An arginine on one of the target's helices stands over this binding site, beside a hydrophobic patch with charged residues around its rim. The target is a bacterial HTH merR-type domain-containing protein, and the binder is a nanobody, numbered sequentially along its chain. Every structure and outcome here is a computed prediction, not a laboratory measurement.

Target: MSQEILYTVPQLSKELAITERTIRFYESKNLIKPKRVGSTRIFNYKDRARLLIILRAKKLGFSLKEIKTYLDLYEVEPSQKIQSKNALKAISHRLFQLEDQKKEINIIIKELKSLKKDIVKTLEHS

Starting nanobody: DVQLQESGGGLVQAGGSLRLSCAASGSFLAFLEVGWWRQAPGKEREFVARILNFDIKGLADSVKGRFTISIDSAENTLALQMNRLKPEDTAVYYCFALNGSQYWGQGTQVTVSS

Folding the sequences together gives this model.
Amino acid sequence: MSQEILYTVPQLSKELAITERTIRFYESKNLIKPKRVGSTRIFNYKDRARLLIILRAKKLGFSLKEIKTYLDLYEVEPSQKIQSKNALKAISHRLFQLEDQKKEINIIIKELKSLKKDIVKTLEHS
Amino acid sequence: DVQLQESGGGLVQAGGSLRLSCAASGSFLAFLEVGWWRQAPGKEREFVARILNFDIKGLADSVKGRFTISIDSAENTLALQMNRLKPEDTAVYYCFALNGSQYWGQGTQVTVSS
């Protein structure tokens, strides 16, 4: 692929279905660092990939601090061993949280089913 | 090191349909972007369809309403359903994936006769 595609803030906002303010917010937090040509921000494919990582990690429930640590390690560690250990720790913790939430949801479902059954019986005696 | 392999190309009459598939050595859900690009003789490679973060689908204007992109998680394949094909759709179609690095398949020829 001999051509580099460049993106503006409006183009990324439309493509990723997020606001321009969200993109500028992530820049203000040093999560992305686009080039400036005059006053215009220009994003290359790496900047777009970082933004996609941010959005996916937010959807999975990671904090901005965790995301920044991951992204910063990606840029400075060629072997990516430290980055992989960091990611494994964060993912493992998130999985533990989700498994715990799953257990609680199952308990709530059982309670609601019991209540539903009792209410149905009450309505049958009216 | 991800490997992508396209299949499903061929010769079809205008108005017909084809379904392209792409198999990957890793899970398609792990990629930031997966999609299809095409290159007609003497032209630059152009975007056809993509899925971003396994949920946001995009299609080139020239194929909207005719092409559909999907991931089959059970088969771990990326598919491009191409309906109401036109001679202008004749091209080599490339599977594309991104996970920090860009990966391209070898391409599959689609030829639409009038």

That arginine is the target's R56, and the patch includes its A49, L52 and I53. Each trial makes two swaps in the current lead, initially the starting nanobody, and is compared with it.

Trial 1 makes D55W and I56W in CDR2. D55 forms a salt bridge with the target's K59, while I56 grazes its E15 and L16. Put simply, the pair is predicted to make the binder stick about as tightly as before, and the lead stands. The pose changes: W55 packs on the target's Y70, A87 and I91, and W56 on its I53, R56, A57 and Y70, also hydrogen bonding to Y70. The new packing may merely replace what the old pose offered.

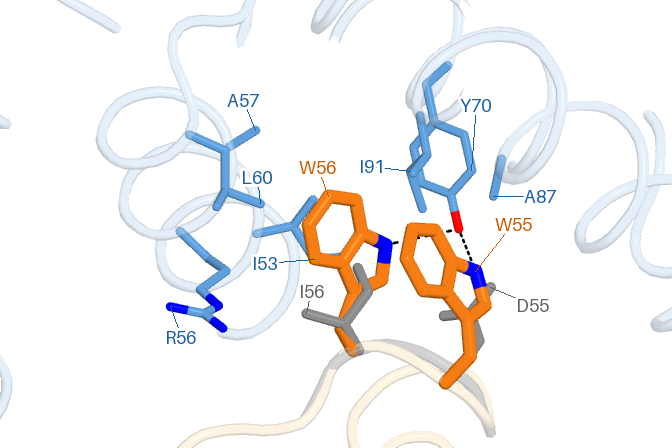
D55W and I56W near target R56, Y70 and I91, with the old binder laid onto the new pose; old side chains are gray, new ones orange and target residues blue. The close-ups each come from a single predicted structure, whose polar contacts are dashed; the text counts only contacts that most of the models share.

Trial 2 pairs D55S, at the same salt bridge, with G100N in CDR3, where glycine hardly reaches the target's Y74. If you make these swaps, predicted binding goes up, and this becomes the current lead. S55 only brushes K59, but N100 packs on Y74 and hydrogen bonds to the target's Q80. The added amide plausibly outweighs a dispensable salt bridge, though neither swap is tested alone.

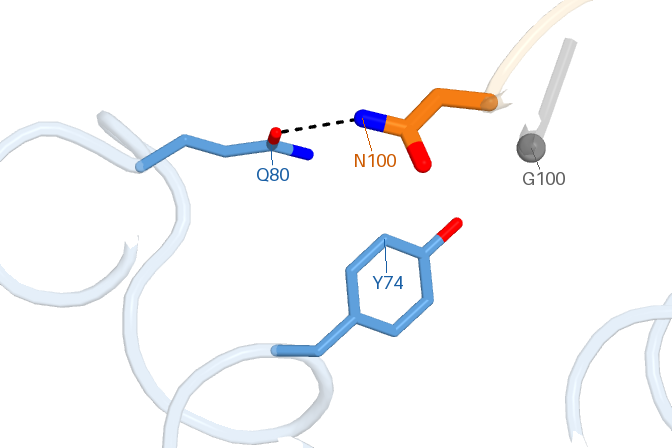
G100N with target Y74 and Q80.

Trial 3 makes N53R and N100F. N53, in CDR2, packs on the target's L52 and R56, hydrogen bonding to the backbone of the first and to R56 as well; N100 touches Y74 and Q80. Introducing the pair sharply lowers predicted affinity. No reliable pose emerges, so any explanation is tentative, but R53 would bring positive charge near R56, and phenylalanine cannot hydrogen bond to Q80 through its side chain.

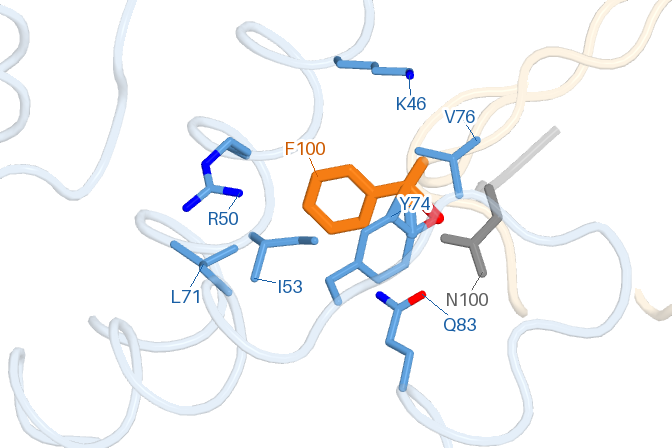
N100F with target residues including I53, L71 and Y74.

Trial 4 combines E33R in CDR1 with N100S. E33 forms a salt bridge with the target's R48, and N100 again starts against Y74 and Q80. Think of this as a large downgrade to predicted binding. The binder cannot be placed with confidence. Reversing the charge opposite R48 is a likely cause, although the shorter serine may contribute.

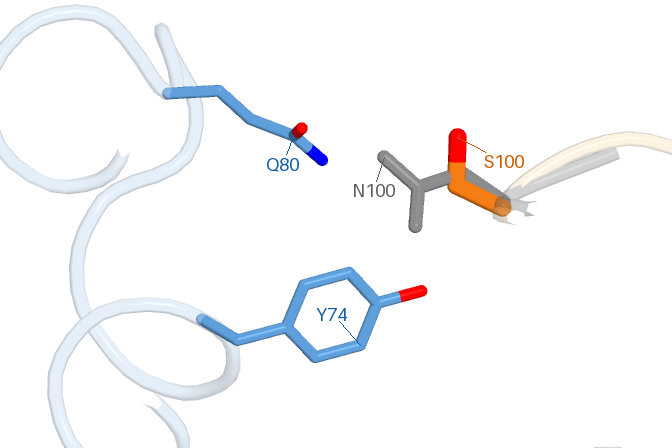
N100S with target Y74 and Q80, the variant laid onto the earlier pose.

Trial 5 makes N53L and L98A. N53 has its hydrogen bonds to the target's L52 and R56, while L98, in CDR3, just grazes R48. Put simply, the binder is expected to stick far less tightly. The pose is again uncertain. Leucine is close to asparagine in size but lacks the polar amide, which may matter here; trimming L98 could also alter CDR3.

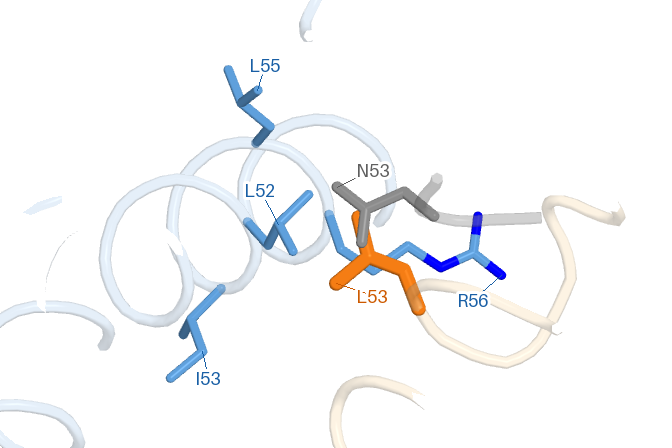
N53L with target L52, I53, L55 and R56.

Trial 6 makes L52W and S55Y in CDR2. The binder's L52 packs on the target's E15 and its own namesake, target L52, while S55 scarcely meets K59. If you make both, predicted binding stays roughly put, so the lead is unchanged. W52 packs on the target's L16, L52 and L55, and Y55 packs against and hydrogen bonds to K59. However, N53 loses both hydrogen bonds and E33 approaches the like-charged target E15, so gains and losses may cancel.

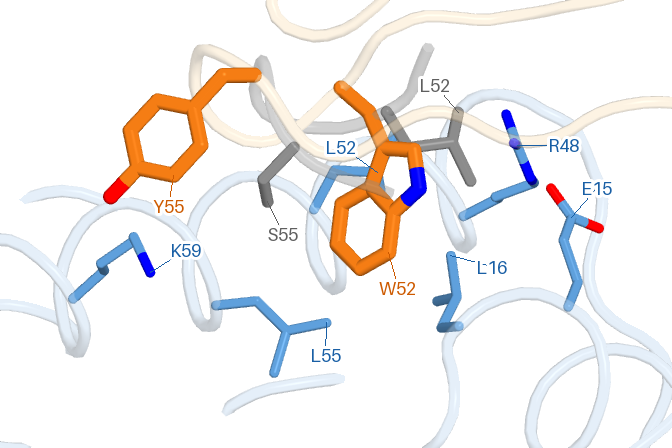
L52W and S55Y with target L16, L52, L55 and K59.

Trial 7 makes L29Q in CDR1 and F54L in CDR2. Both old residues meet the target's R56, L29 through a backbone hydrogen bond and F54 by packing. Introducing these swaps raises predicted affinity, and the variant becomes the current lead. Q29 keeps the backbone bond, while L54 makes only glancing contact with R56. These contacts do not explain the gain.

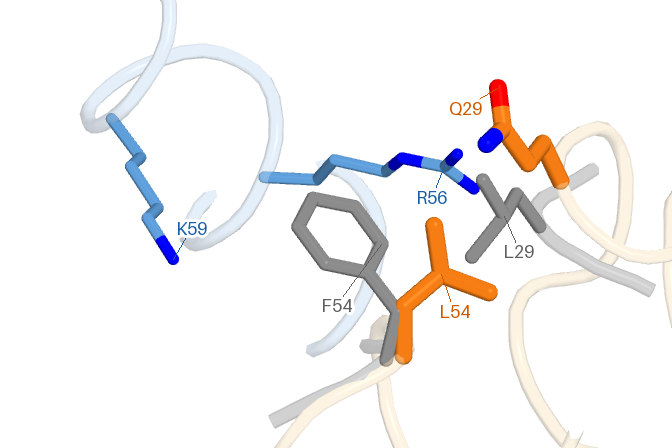
L29Q and F54L with target R56 and K59.

Trial 8 makes L32F and E33Y in CDR1. L32 sits on the target's A49, L52 and I53, and E33 pairs with R48. Think of the combination as a severe downgrade in predicted binding. No trustworthy pose remains. Phenylalanine may fit the patch poorly, and tyrosine, like arginine earlier, removes the negative charge facing R48.

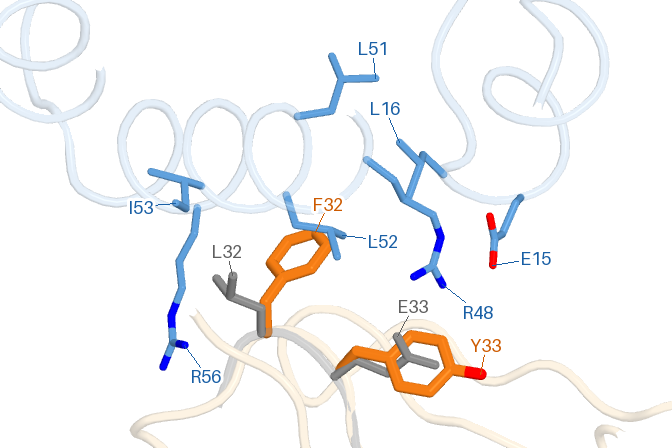
L32F and E33Y with target R48, L52 and I53, the variant laid onto the earlier pose.

Trial 9 makes R50Q and N53H in CDR2. The binder's R50 forms a salt bridge with the target's E15, though close to the like-charged R48; N53 packs on target L52 and R56 and bonds to the L52 backbone. Put simply, predicted binding becomes much weaker. The binder adopts another pose, with Q50 skimming the target's Y45 and L52, and H53 packing on Y70 and Y74 and hydrogen bonding to Y70. Losing both polar anchors may release the original arrangement.

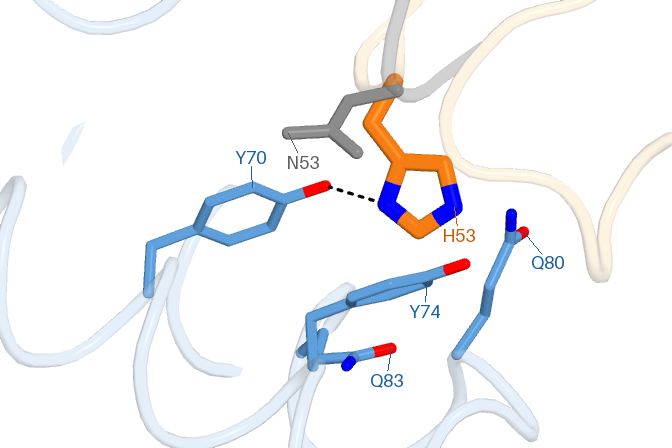
N53H with target Y70 and Y74, the old binder laid onto the new pose.

Trial 10 makes N53S and N100Q, changing the asparagines that meet the target's L52 and R56, and its Y74, respectively. If you make these swaps, predicted binding goes down. Q100 still packs on Y74 and hydrogen bonds to Q80. S53 packs on R56 but misses the bond to the target's L52 backbone, and the binder's F31 loses its backbone bond to R56. That pattern casts suspicion on the shorter serine.

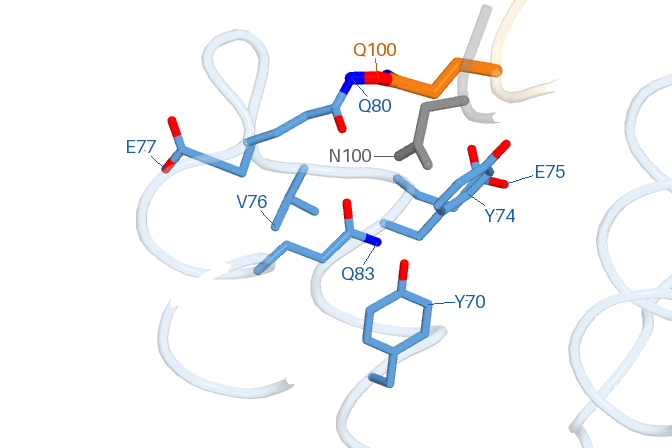
N100Q with target residues including Y74 and Q80.

Trial 11 makes L32N and L52F. Binder L32 covers the target's A49, L52 and I53, and binder L52 lies against the target's E15 and L52. Introducing the pair greatly lowers predicted affinity. The prediction settles on no dependable pose. Since tryptophan is tolerated at position 52 in trial 6, a polar asparagine on the hydrophobic patch seems the likelier problem.

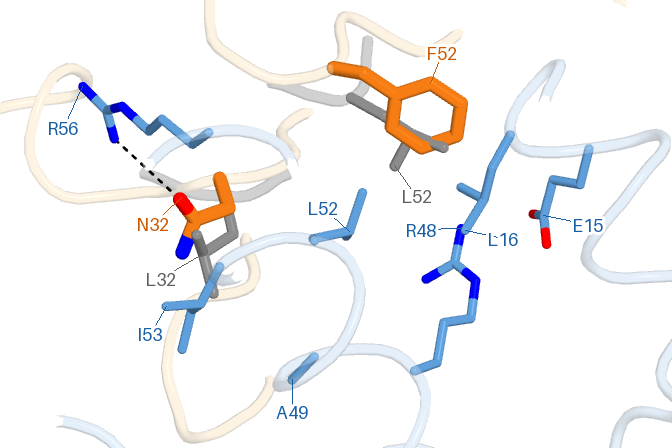
L32N and L52F with target E15, A49, L52 and I53.

Trial 12 makes R50K and, in CDR3, N99L. R50 bridges to the target's E15 near R48, and N99 lightly touches Y74. Think of this as an upgrade to predicted binding; it becomes the current lead. K50 keeps the salt bridge and adds packing on E15, though it remains near R48. L99 makes a backbone hydrogen bond to Y74, and the binder's L98 gains packing on the target's A49. CDR3 may be seated better, but either swap could be responsible.

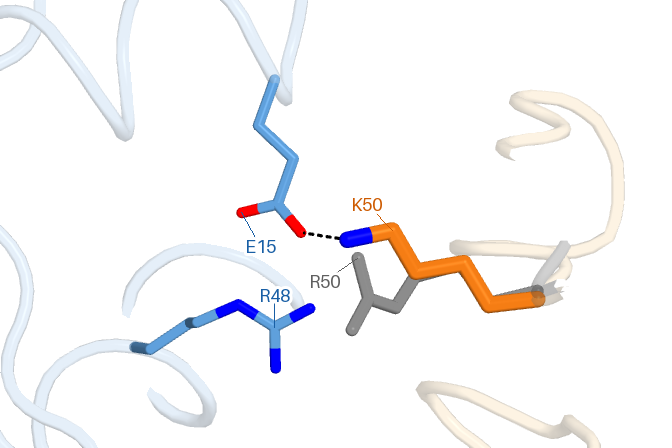
R50K with target E15 and R48.

Trial 13 makes L32M and L52P, at the leucines resting on the target's A49, L52 and I53, and on its E15 and L52. Put simply, the binder is predicted to hold on far less tightly. M32 keeps target L52 and I53 but loses A49, while P52 hardly touches target L52, and E33 moves near the target's E15. Hydrophobic coverage shrinks, and proline may also distort CDR2.

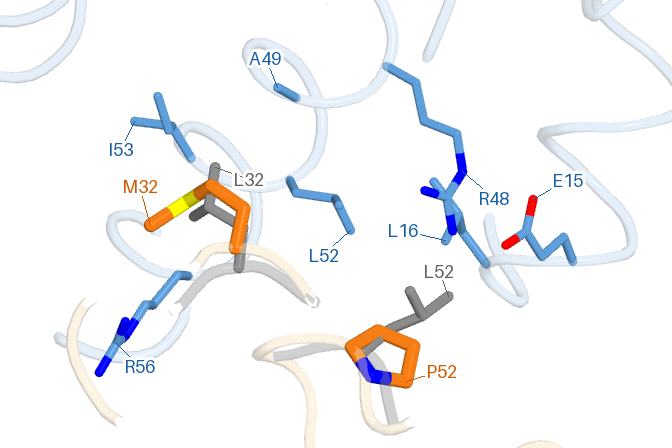
L32M and L52P with target E15, A49, L52 and I53.

Trial 14 makes L52W and N53D. Binder L52 packs on the target's E15 and L52, and N53 hydrogen bonds to the target's L52 backbone and R56. If you make both swaps, predicted binding falls steeply. W52 packs as in trial 6, while D53 gives up those bonds for a salt bridge with the target's K59. Aspartate cannot donate a hydrogen bond as asparagine does, but trial 6 loses the same bonds without a penalty, so that is at most part of the story.

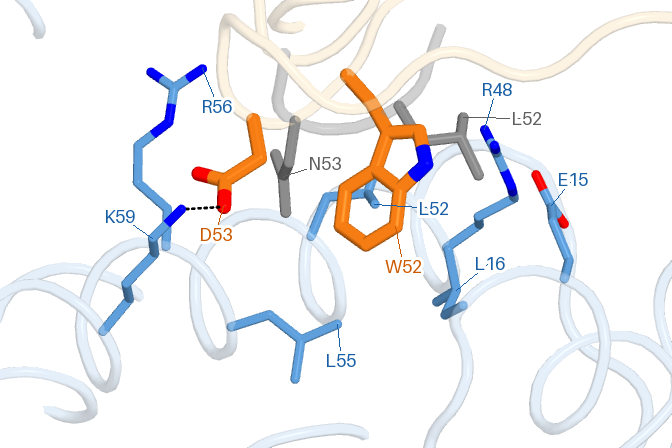
L52W and N53D with target L16, L52, L55, R56 and K59.

Trial 15 makes F31L in CDR1 and N53G. F31 bonds to the target's R56 through its backbone, and N53 engages both R56 and target L52. Introducing these swaps lowers predicted affinity. L31 preserves the backbone bond, whereas G53 makes no lasting contact, which suggests the missing asparagine side chain is the main cost.

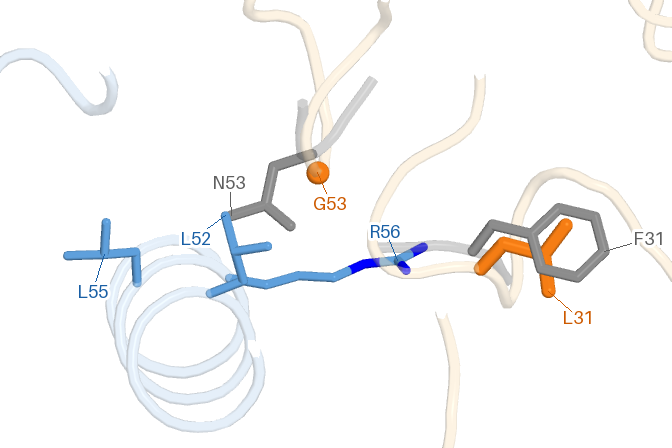
F31L and N53G with target L52, L55 and R56.

Trial 16 makes A30S and L32Q in CDR1. A30 brushes the target's R56, and L32 covers its A49, L52 and I53. Think of the pair as a downgrade to predicted binding. S30 still only brushes R56, Q32 loses A49, and both F31 and N53 lose their hydrogen bonds to R56. A polar side chain on the patch may unsettle the neighbouring loops.

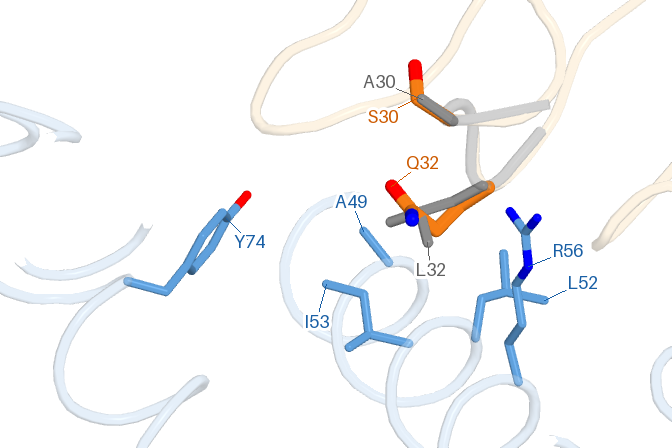
A30S and L32Q with target A49, L52, I53 and R56.

The best design overall comes from trial 12 and carries L29Q, R50K, F54L, D55S, N99L and G100N. It is predicted to bind far better than the starting nanobody, with moderate confidence in the modelled interface.

Final nanobody: DVQLQESGGGLVQAGGSLRLSCAASGSFQAFLEVGWWRQAPGKEREFVAKILNLSIKGLADSVKGRFTISIDSAENTLALQMNRLKPEDTAVYYCFALLNSQYWGQGTQVTVSS

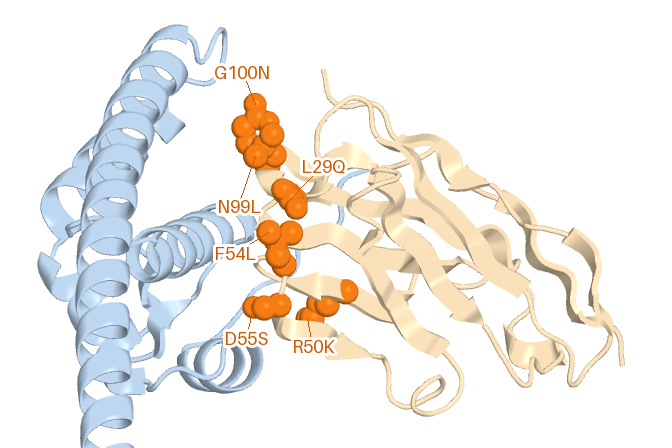
The final complex, with the target pale blue, the binder pale orange and side chains that differ from the start shown as orange spheres.

The predictions favor a hydrophobic core ringed by matched polar contacts. Binder position 32 suits leucine, covering the target's A49, L52 and I53, and position 53 suits asparagine, reaching the target's L52 backbone and R56. Every variant replacing either fares worse, though always with a second swap. The backbones at binder positions 29 and 31 also hold R56. Around the rim, the predictions favor glutamate at 33 facing the target's R48, lysine at 50 facing its E15, and leucine at 52, where tryptophan is tolerated in one pairing. In CDR3, they favor leucines at 98 and 99 and asparagine at 100, spanning the target's Y45, A49 and Y74. A salt bridge to the target's K59 appears optional. They disfavor polar or aromatic replacements at 32, proline at 52, and removing the charges at 33 and 50.